Target, a SusF/SusE family outer membrane protein from Prevotellaceae: MTYKWTKLANQNPTEFKYVSLIGVGGKWNEGDDIDLKQVAPHNWYLAKQEIPAGGLKIRADHKWRDDGNWGFAEGQKYESKGTLITSGGSGNIPVPAGTYNIYFNDITGAYAFVEVK

Starting binder, a nanobody (VHH) of 118 residues: EVQLVESGGGLVQPGGSLRLSCAASDYISSFAAMGWYRQAPGKGREFVAAISSGGSTYYADSVKGRFTISRDNSKNTVYLQMNSLRAEDTAVYYCAAKRWGPGEYQYWGQGTQVTVSS

In silico complex, binder last:
Amino acid sequence: MTYKWTKLANQNPTEFKYVSLIGVGGKWNEGDDIDLKQVAPHNWYLAKQEIPAGGLKIRADHKWRDDGNWGFAEGQKYESKGTLITSGGSGNIPVPAGTYNIYFNDITGAYAFVEVK
Amino acid sequence: EVQLVESGGGLVQPGGSLRLSCAASDYISSFAAMGWYRQAPGKGREFVAAISSGGSTYYADSVKGRFTISRDNSKNTVYLQMNSLRAEDTAVYYCAAKRWGPGEYQYWGQGTQVTVSS
Repeated sequence: MTYKWTKLANQNPTEFKYVSLIGVGGKWNEGDDIDLKQVAPHNWYLAKQEIPAGGLKIRADHKWRDDGNWGFAEGQKYESKGTLITSGGSGNIPVPAGTYNIYFNDITGAYAFVEVK
Repeated sequence: EVQLVESGGGLVQPGGSLRLSCAASDYISSFAAMGWYRQAPGKGREFVAAISSGGSTYYADSVKGRFTISRDNSKNTVYLQMNSLRAEDTAVYYCAAKRWGPGEYQYWGQGTQVTVSS
């Protein structure tokens, strides 16, 4: 109970209907999104997702727009957890091939790809 | 076909300023982002700055506080204002643009030389 709500609070945060992976397996078109499940406000999860090499992004509402468009900053090096930027200018996330439990926060851009063995 | 043409490079003393321009042959509002990269002799190409379609700006750490990226949709042009120039800013500066989708930049200009020297 000691975790501080006020650190992450936003007065009027955007509410997205969907948050999804796009680009998995080179699939970047309409209908190719892999939806995450919202497991708490602004916190999204997907269990046991297989990801081939090639890069991906996270986007909101199955659309390309500047807000709700998450990827790597320029020069960002892959780590299994970190923070994405929100921008049409964001780059692909070069997740290594594998199977992952995936965590994402749509306010902070915080992510984790936790490999399932 | 998209063409990007840079201008405004030149020779400048340390501490000086230059403004680079990048004119696009297509509406810049149609891109997800535009930006600037630079390449010094014998080095790899390095990110400098980018501006997204929504106006969010991003900078390399080495230029933060000295360079400002901006755009003018009516002139179909992106700018890089470079202040407090240093010798290490000497490079060919390239304009780049990308459409929505995969995060790679697809369009590149031919570059403009910036030389910072006494």

Residues are numbered sequentially along each chain, not by an antibody scheme. Every structure and every effect on binding described here is a computational prediction, not a measurement.

The site is built mostly from target loops: Trp28, the stretch around Trp64 to Asp66, Glu74, and a glycine-rich run from Ile85 to Asn92. Target Lys57 lies nearby on a strand.

In the starting binder's CDR3, Trp100 rests against target Trp64, Arg65, Asp66 and Gly88, and Pro102 against target Trp28. Binder Lys98 hydrogen-bonds to the backbone of target Gly89 and Ser90, and the backbone of binder Gly103 bonds to target Asn92. In CDR2, Ser52 hydrogen-bonds to target Asp66, while Tyr58 lies along target Ile85 to Ser87. CDR1 places Ala32 against target Gly88, and framework residues Tyr37 and Phe47 meet target Glu74.

Each step mutates the incumbent, the best design so far, and is judged against it.

## Step 1: G54D + P102F

Compared with the incumbent, the binder carrying G54D + P102F shows a large predicted loss of affinity. Binder Gly54 in CDR2 only grazes target Asp66, and Pro102 in CDR3 leans on target Trp28. The variant has no reliable placement, so its contacts cannot be read. An aspartate might repel Asp66, or a phenylalanine might be too bulky beside Trp28, but the two mutations cannot be separated. Neither is kept.

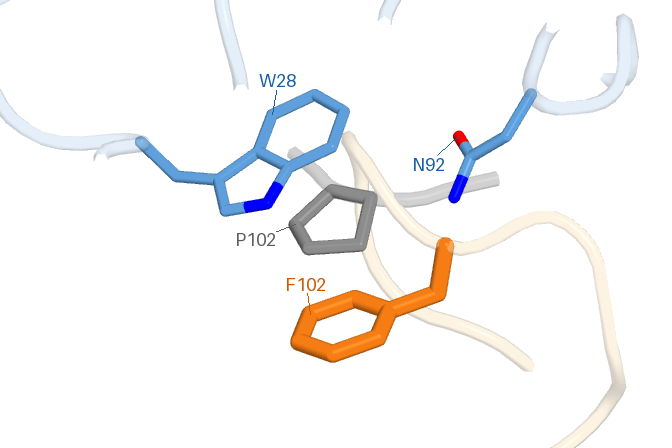
P102F beside target Trp28 and Asn92, with the old side chain in gray, the new one in orange and target residues in blue. These views use one predicted model apiece and draw its polar contacts as dashes; only those that persist from model to model count as bonds in the text.

## Step 2: G101S + P102G

Following G101S + P102G, the complex shows severely impaired predicted binding. In the incumbent, CDR3 Gly101 sits lightly against target Trp28, Lys57 and Trp64, and the variant finds no dependable orientation. Serine adds a side chain where there may be little room, while glycine at 102 removes the ring that meets Trp28 and loosens the loop. Either could be responsible, and both are dropped.

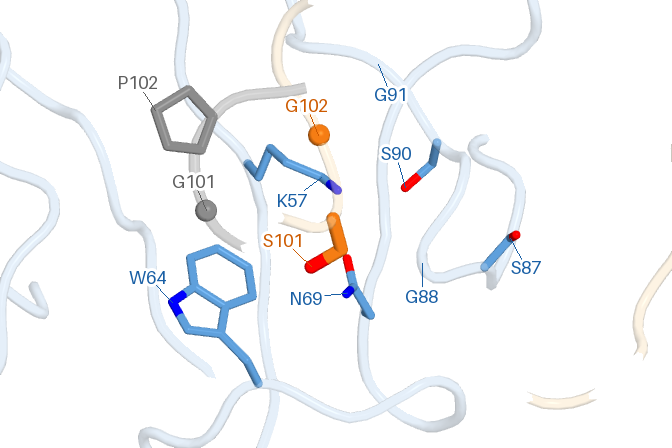
G101S + P102G laid onto the incumbent's pose, with target Lys57, Trp64, Asn69 and nearby loop residues.

## Step 3: G101M + Y105I

The predicted consequence of G101M + Y105I is greatly weakened binding. Methionine is much longer than the glycine it replaces, and isoleucine removes a CDR3 aromatic ring that brushes target Glu74 and Gly89. No trustworthy complex emerges. Crowding at binder position 101 is plausible, although the change at 105 could also contribute. The incumbent stays.

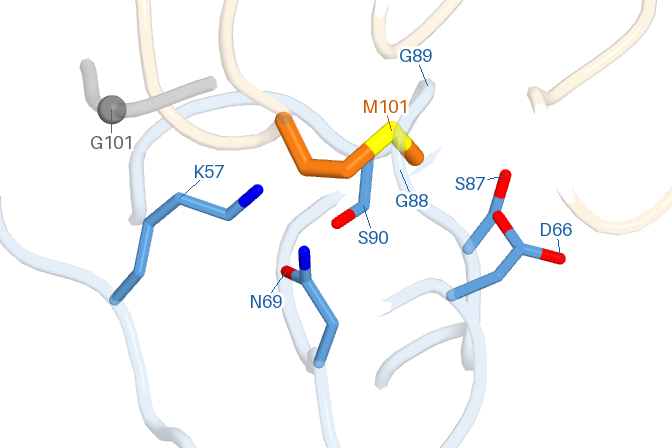
G101M laid onto the incumbent's pose, near target Lys57, Asp66, Asn69 and Ser87 to Ser90.

## Step 4: Y58R

The binder bearing Y58R is predicted to underperform the incumbent by a wide margin. Binder Tyr58 lies against target Ile85 and Ser87 and hydrogen-bonds to the backbone of Thr86. With arginine there, the binder's position becomes uncertain. A long, charged side chain may suit this uncharged patch poorly, but this step cannot distinguish the cost of gaining arginine from that of losing tyrosine. Tyr58 stays.

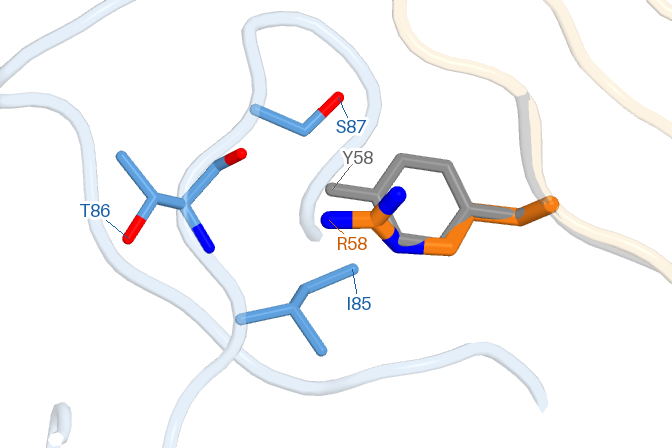
Y58R laid onto the incumbent's pose, beside target Ile85, Thr86 and Ser87.

## Step 5: G101D + Y105S

With G101D + Y105S, predicted affinity is sharply diminished versus the incumbent. Aspartate puts a charge at the binder position next to target Trp28, Lys57 and Trp64, and serine removes the ring near target Glu74. Again no credible arrangement results, and the pair is discarded. Suspicion gathers on Gly101, though so far it has only changed alongside another residue.

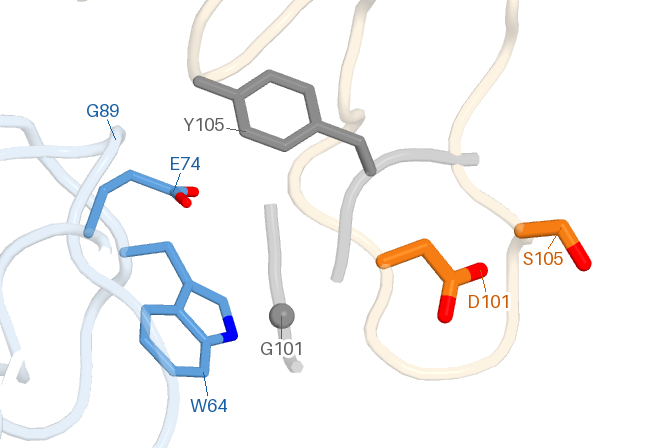
G101D + Y105S laid onto the incumbent's pose, with target Trp64, Glu74 and Gly89.

## Step 6: A32S + Y58N

In a word, the prediction for A32S + Y58N is neutral. In CDR1, Ser32 keeps alanine's contact with target Gly88 and adds a hydrogen bond to its backbone. In CDR2, Asn58 gives up tyrosine's contacts with target Ile85 to Ser87 and only skims Glu74. A gain might be offsetting a loss, or both changes might matter little. The incumbent holds its place.

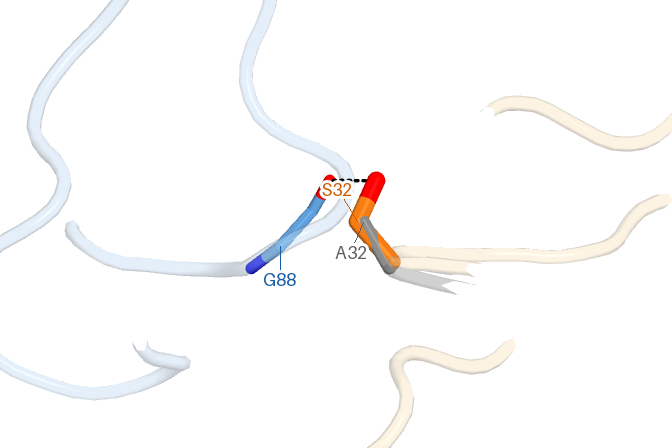
A32S beside target Gly88.

## Step 7: S53K

Relative to the incumbent, the binder carrying S53K shows a steep predicted drop in affinity. CDR2 Ser53 makes only glancing contact with target Asp66, so lysine might seem a natural charge partner. Yet the variant cannot be placed with any certainty. The contacts do not explain why; perhaps the long side chain does not fit this turn. Ser53 is retained.

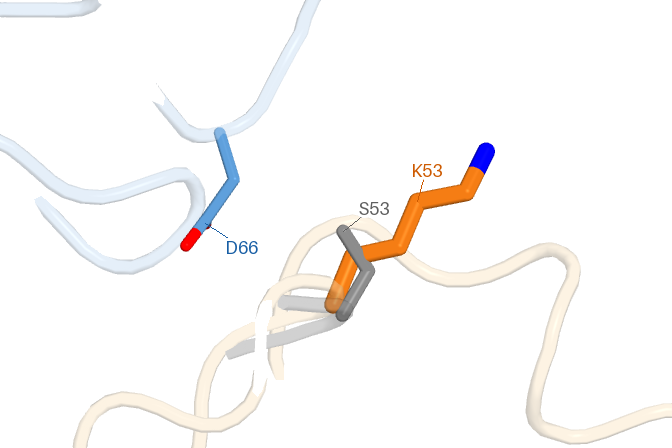
S53K laid onto the incumbent's pose, near target Asp66.

## Step 8: Y58N

Following Y58N, the complex shows essentially unchanged predicted binding, and the incumbent stays. Binder Asn58 has only faint contact with target Ile85 and Ser87, and the hydrogen bond to Thr86 is gone. Tyrosine's contacts therefore appear dispensable. This suggests that arginine itself causes the trouble in step 4, and that A32S adds little in step 6.

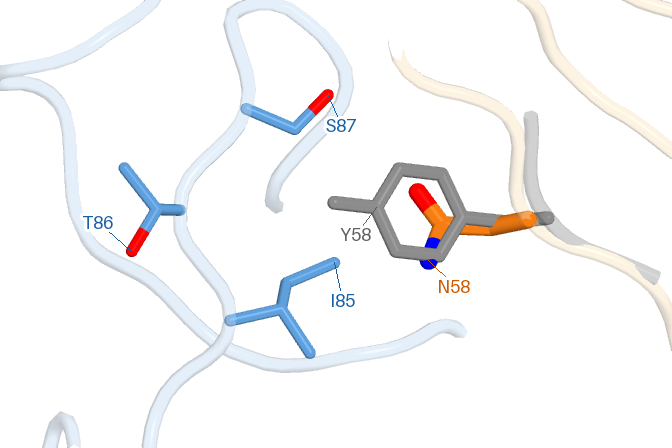
Y58N beside target Ile85, Thr86 and Ser87.

## Step 9: G103S

The expected consequence of G103S is much weaker binding. CDR3 Gly103 hydrogen-bonds to target Asn92 through its backbone, which serine could do in principle, yet no convincing complex forms. Glycine can adopt backbone angles that other residues find costly, and it fits tight spaces. Either property may be needed here, and the glycine is kept.

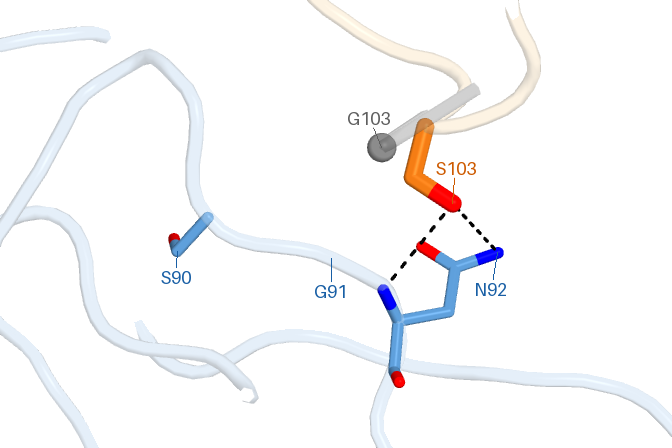
G103S near target Ser90, Gly91 and Asn92.

## Step 10: P102N

The binder bearing P102N is predicted to outperform the incumbent. Like proline, Asn102 nestles against target Trp28, but its amide also hydrogen-bonds to target Asn92. The likely benefit is a new polar interaction that sacrifices no existing contact. Evidently CDR3 does not need proline's rigid ring here. P102N is carried forward into the new incumbent.

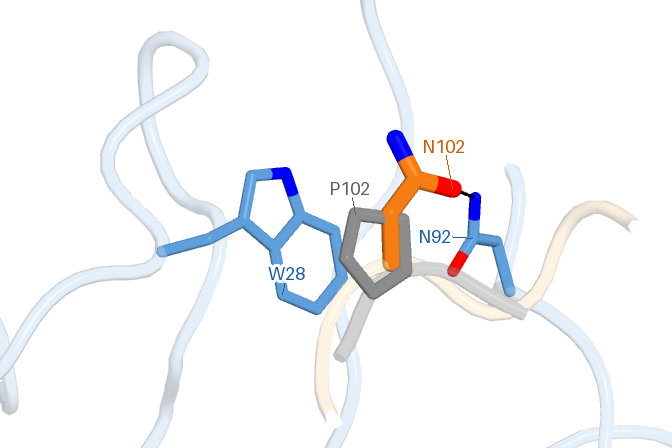
P102N with target Trp28 and Asn92.

## Step 11: G54Y

With G54Y, predicted affinity is diminished versus the incumbent. Where binder Gly54 only brushes target Asp66, Tyr54 presses against it, while binder Trp100 loses its own contact with that aspartate. The new ring seems to compete with a more useful interaction, which is why the rest of the interface is worth checking whenever a contact is gained. The mutation is dropped.

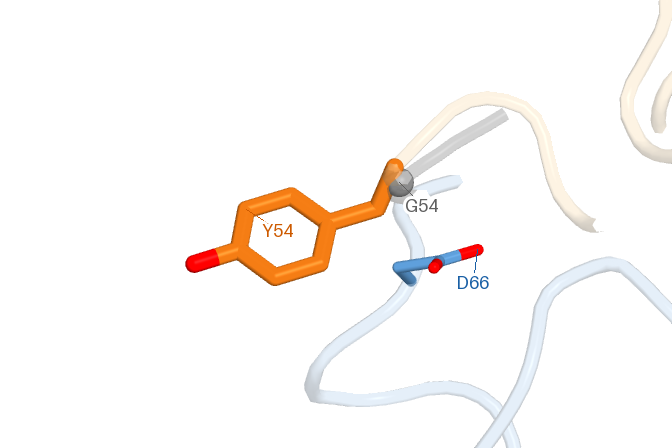
G54Y beside target Asp66.

## Step 12: G55N

Summed up in a word, G55N is predicted to be neutral. Neither glycine nor asparagine at this CDR2 position makes lasting contact with the target. Asparagine often substitutes well for glycine in turns, which may explain the tolerance. The incumbent is unchanged.

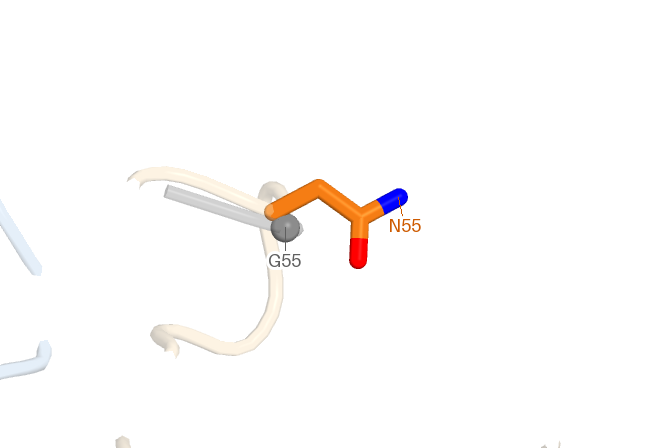
G55N, with no target residue close enough to be drawn.

## Step 13: G101D

Against the incumbent, the binder carrying G101D shows a large computed loss of affinity. Glycine's light contacts with target Trp28, Lys57 and Trp64 give way to an unresolved binding mode, despite the possible attraction between aspartate and Lys57. This time the mutation is alone, so it is sufficient to do the damage. Together with steps 2, 3 and 5, it suggests that binder position 101 needs glycine's small size or flexibility. Gly101 stays.

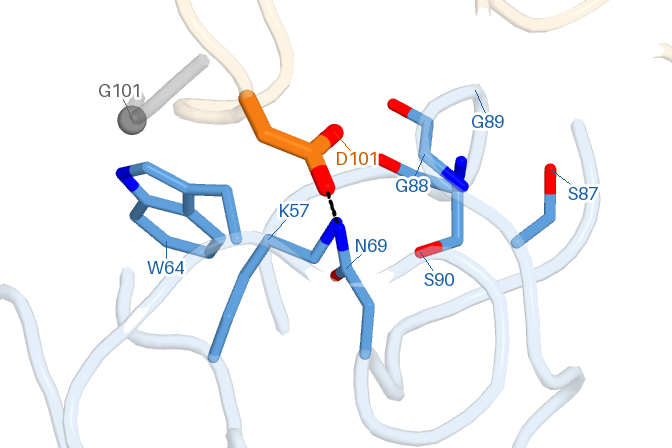
G101D among target Lys57, Trp64, Asn69 and Ser87 to Ser90.

## Step 14: Y58L + G103F

Following Y58L + G103F, the complex shows heavily impaired predicted binding. In this incumbent, binder Tyr58 contacts target Ile85 and Ser87, hydrogen-bonding to the latter, and Gly103 still bonds to target Asn92. The variant has no dependable placement and is discarded. Since even serine is poorly tolerated at 103, phenylalanine is the likelier cause, although leucine at 58 is untested alone.

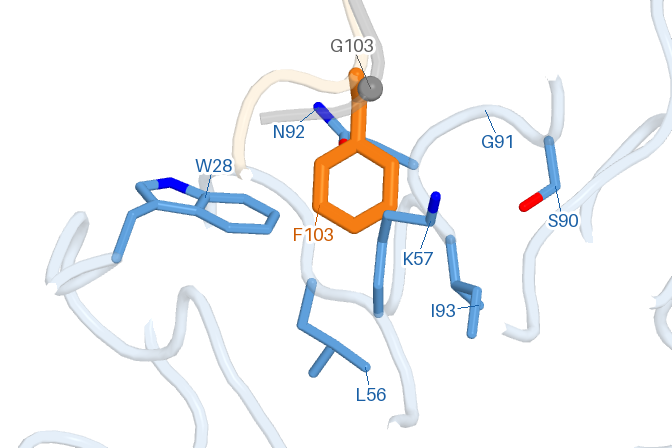
G103F laid onto the incumbent's pose, with target Trp28, Lys57, Ser90 to Ile93 and neighbours.

## Step 15: S56R + Y58H

The predicted consequence of S56R + Y58H is strengthened binding. CDR2 Ser56 only just reaches target Asp66, whereas Arg56 forms a salt bridge with it, hydrogen-bonds to the backbone of target Thr86, and lies against Thr86 and Ser87. Binder His58 keeps the contact with target Ile85 but gives up those with Ser87. Arginine's length and charge plausibly let it link two target loops, and the smaller histidine may leave it room. Neither is tested alone, so the credit belongs to the pair, and both are carried forward.

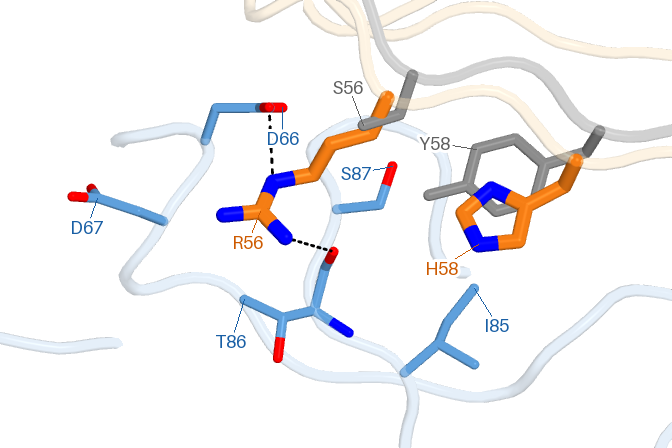
S56R + Y58H with target Asp66, Asp67 and Ile85 to Ser87.

## Step 16: S53G + Y105V

The binder bearing S53G + Y105V is predicted to fall far short of the incumbent. Binder Ser53 only grazes target Asp66, as Tyr105 does target Glu74 and Gly89, yet the variant loses any well-defined docking. Such light contacts do not explain the result. One or both residues may help shape the binder's own loops, and both are retained.

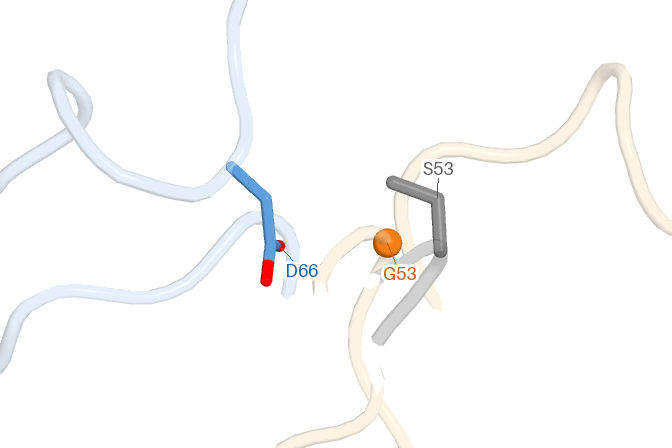
S53G laid onto the incumbent's pose, near target Asp66.

## What this target wants

The best design carries S56R + Y58H + P102N. It is predicted to bind far better than the starting nanobody, with a confidently modelled interface.

Final sequence: EVQLVESGGGLVQPGGSLRLSCAASDYISSFAAMGWYRQAPGKGREFVAAISSGGRTHYADSVKGRFTISRDNSKNTVYLQMNSLRAEDTAVYYCAAKRWGNGEYQYWGQGTQVTVSS

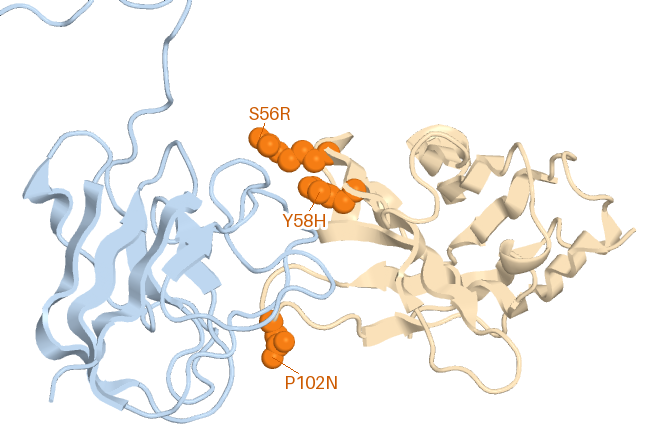
The final complex, with the target in pale blue, the binder in pale orange and the side chains that differ from the start as orange spheres.

The predictions favor a binder that keeps the original core contacts: Trp100 against target Trp64 to Asp66 and Gly88, Lys98 bonding to the Gly89 and Ser90 backbone, Ala32 against Gly88, and Tyr37 and Phe47 at Glu74. Of these binder residues only Ala32 is ever varied, so their importance is inferred from the structures.

At the CDR3 tip, the predictions favor glycines at 101 and 103 around an asparagine at 102, which meets both target Trp28 and Asn92. In CDR2, they favor surrounding target Asp66 with hydrogen bonds from Ser52 and the Gly54 backbone, plus a salt bridge from Arg56, paired with His58 against target Ile85. Binder position 58 also tolerates asparagine, as does 55.

The changes to avoid are side chains at binder positions 101 and 103, a bulky ring at 54, lysine at 53 and arginine at 58. Replacing Tyr105 also calls for caution, though it is only tried in combination. A positive charge near target Asp66 is not enough by itself: the predictions favor it where it can reach its partner without disturbing the existing fit.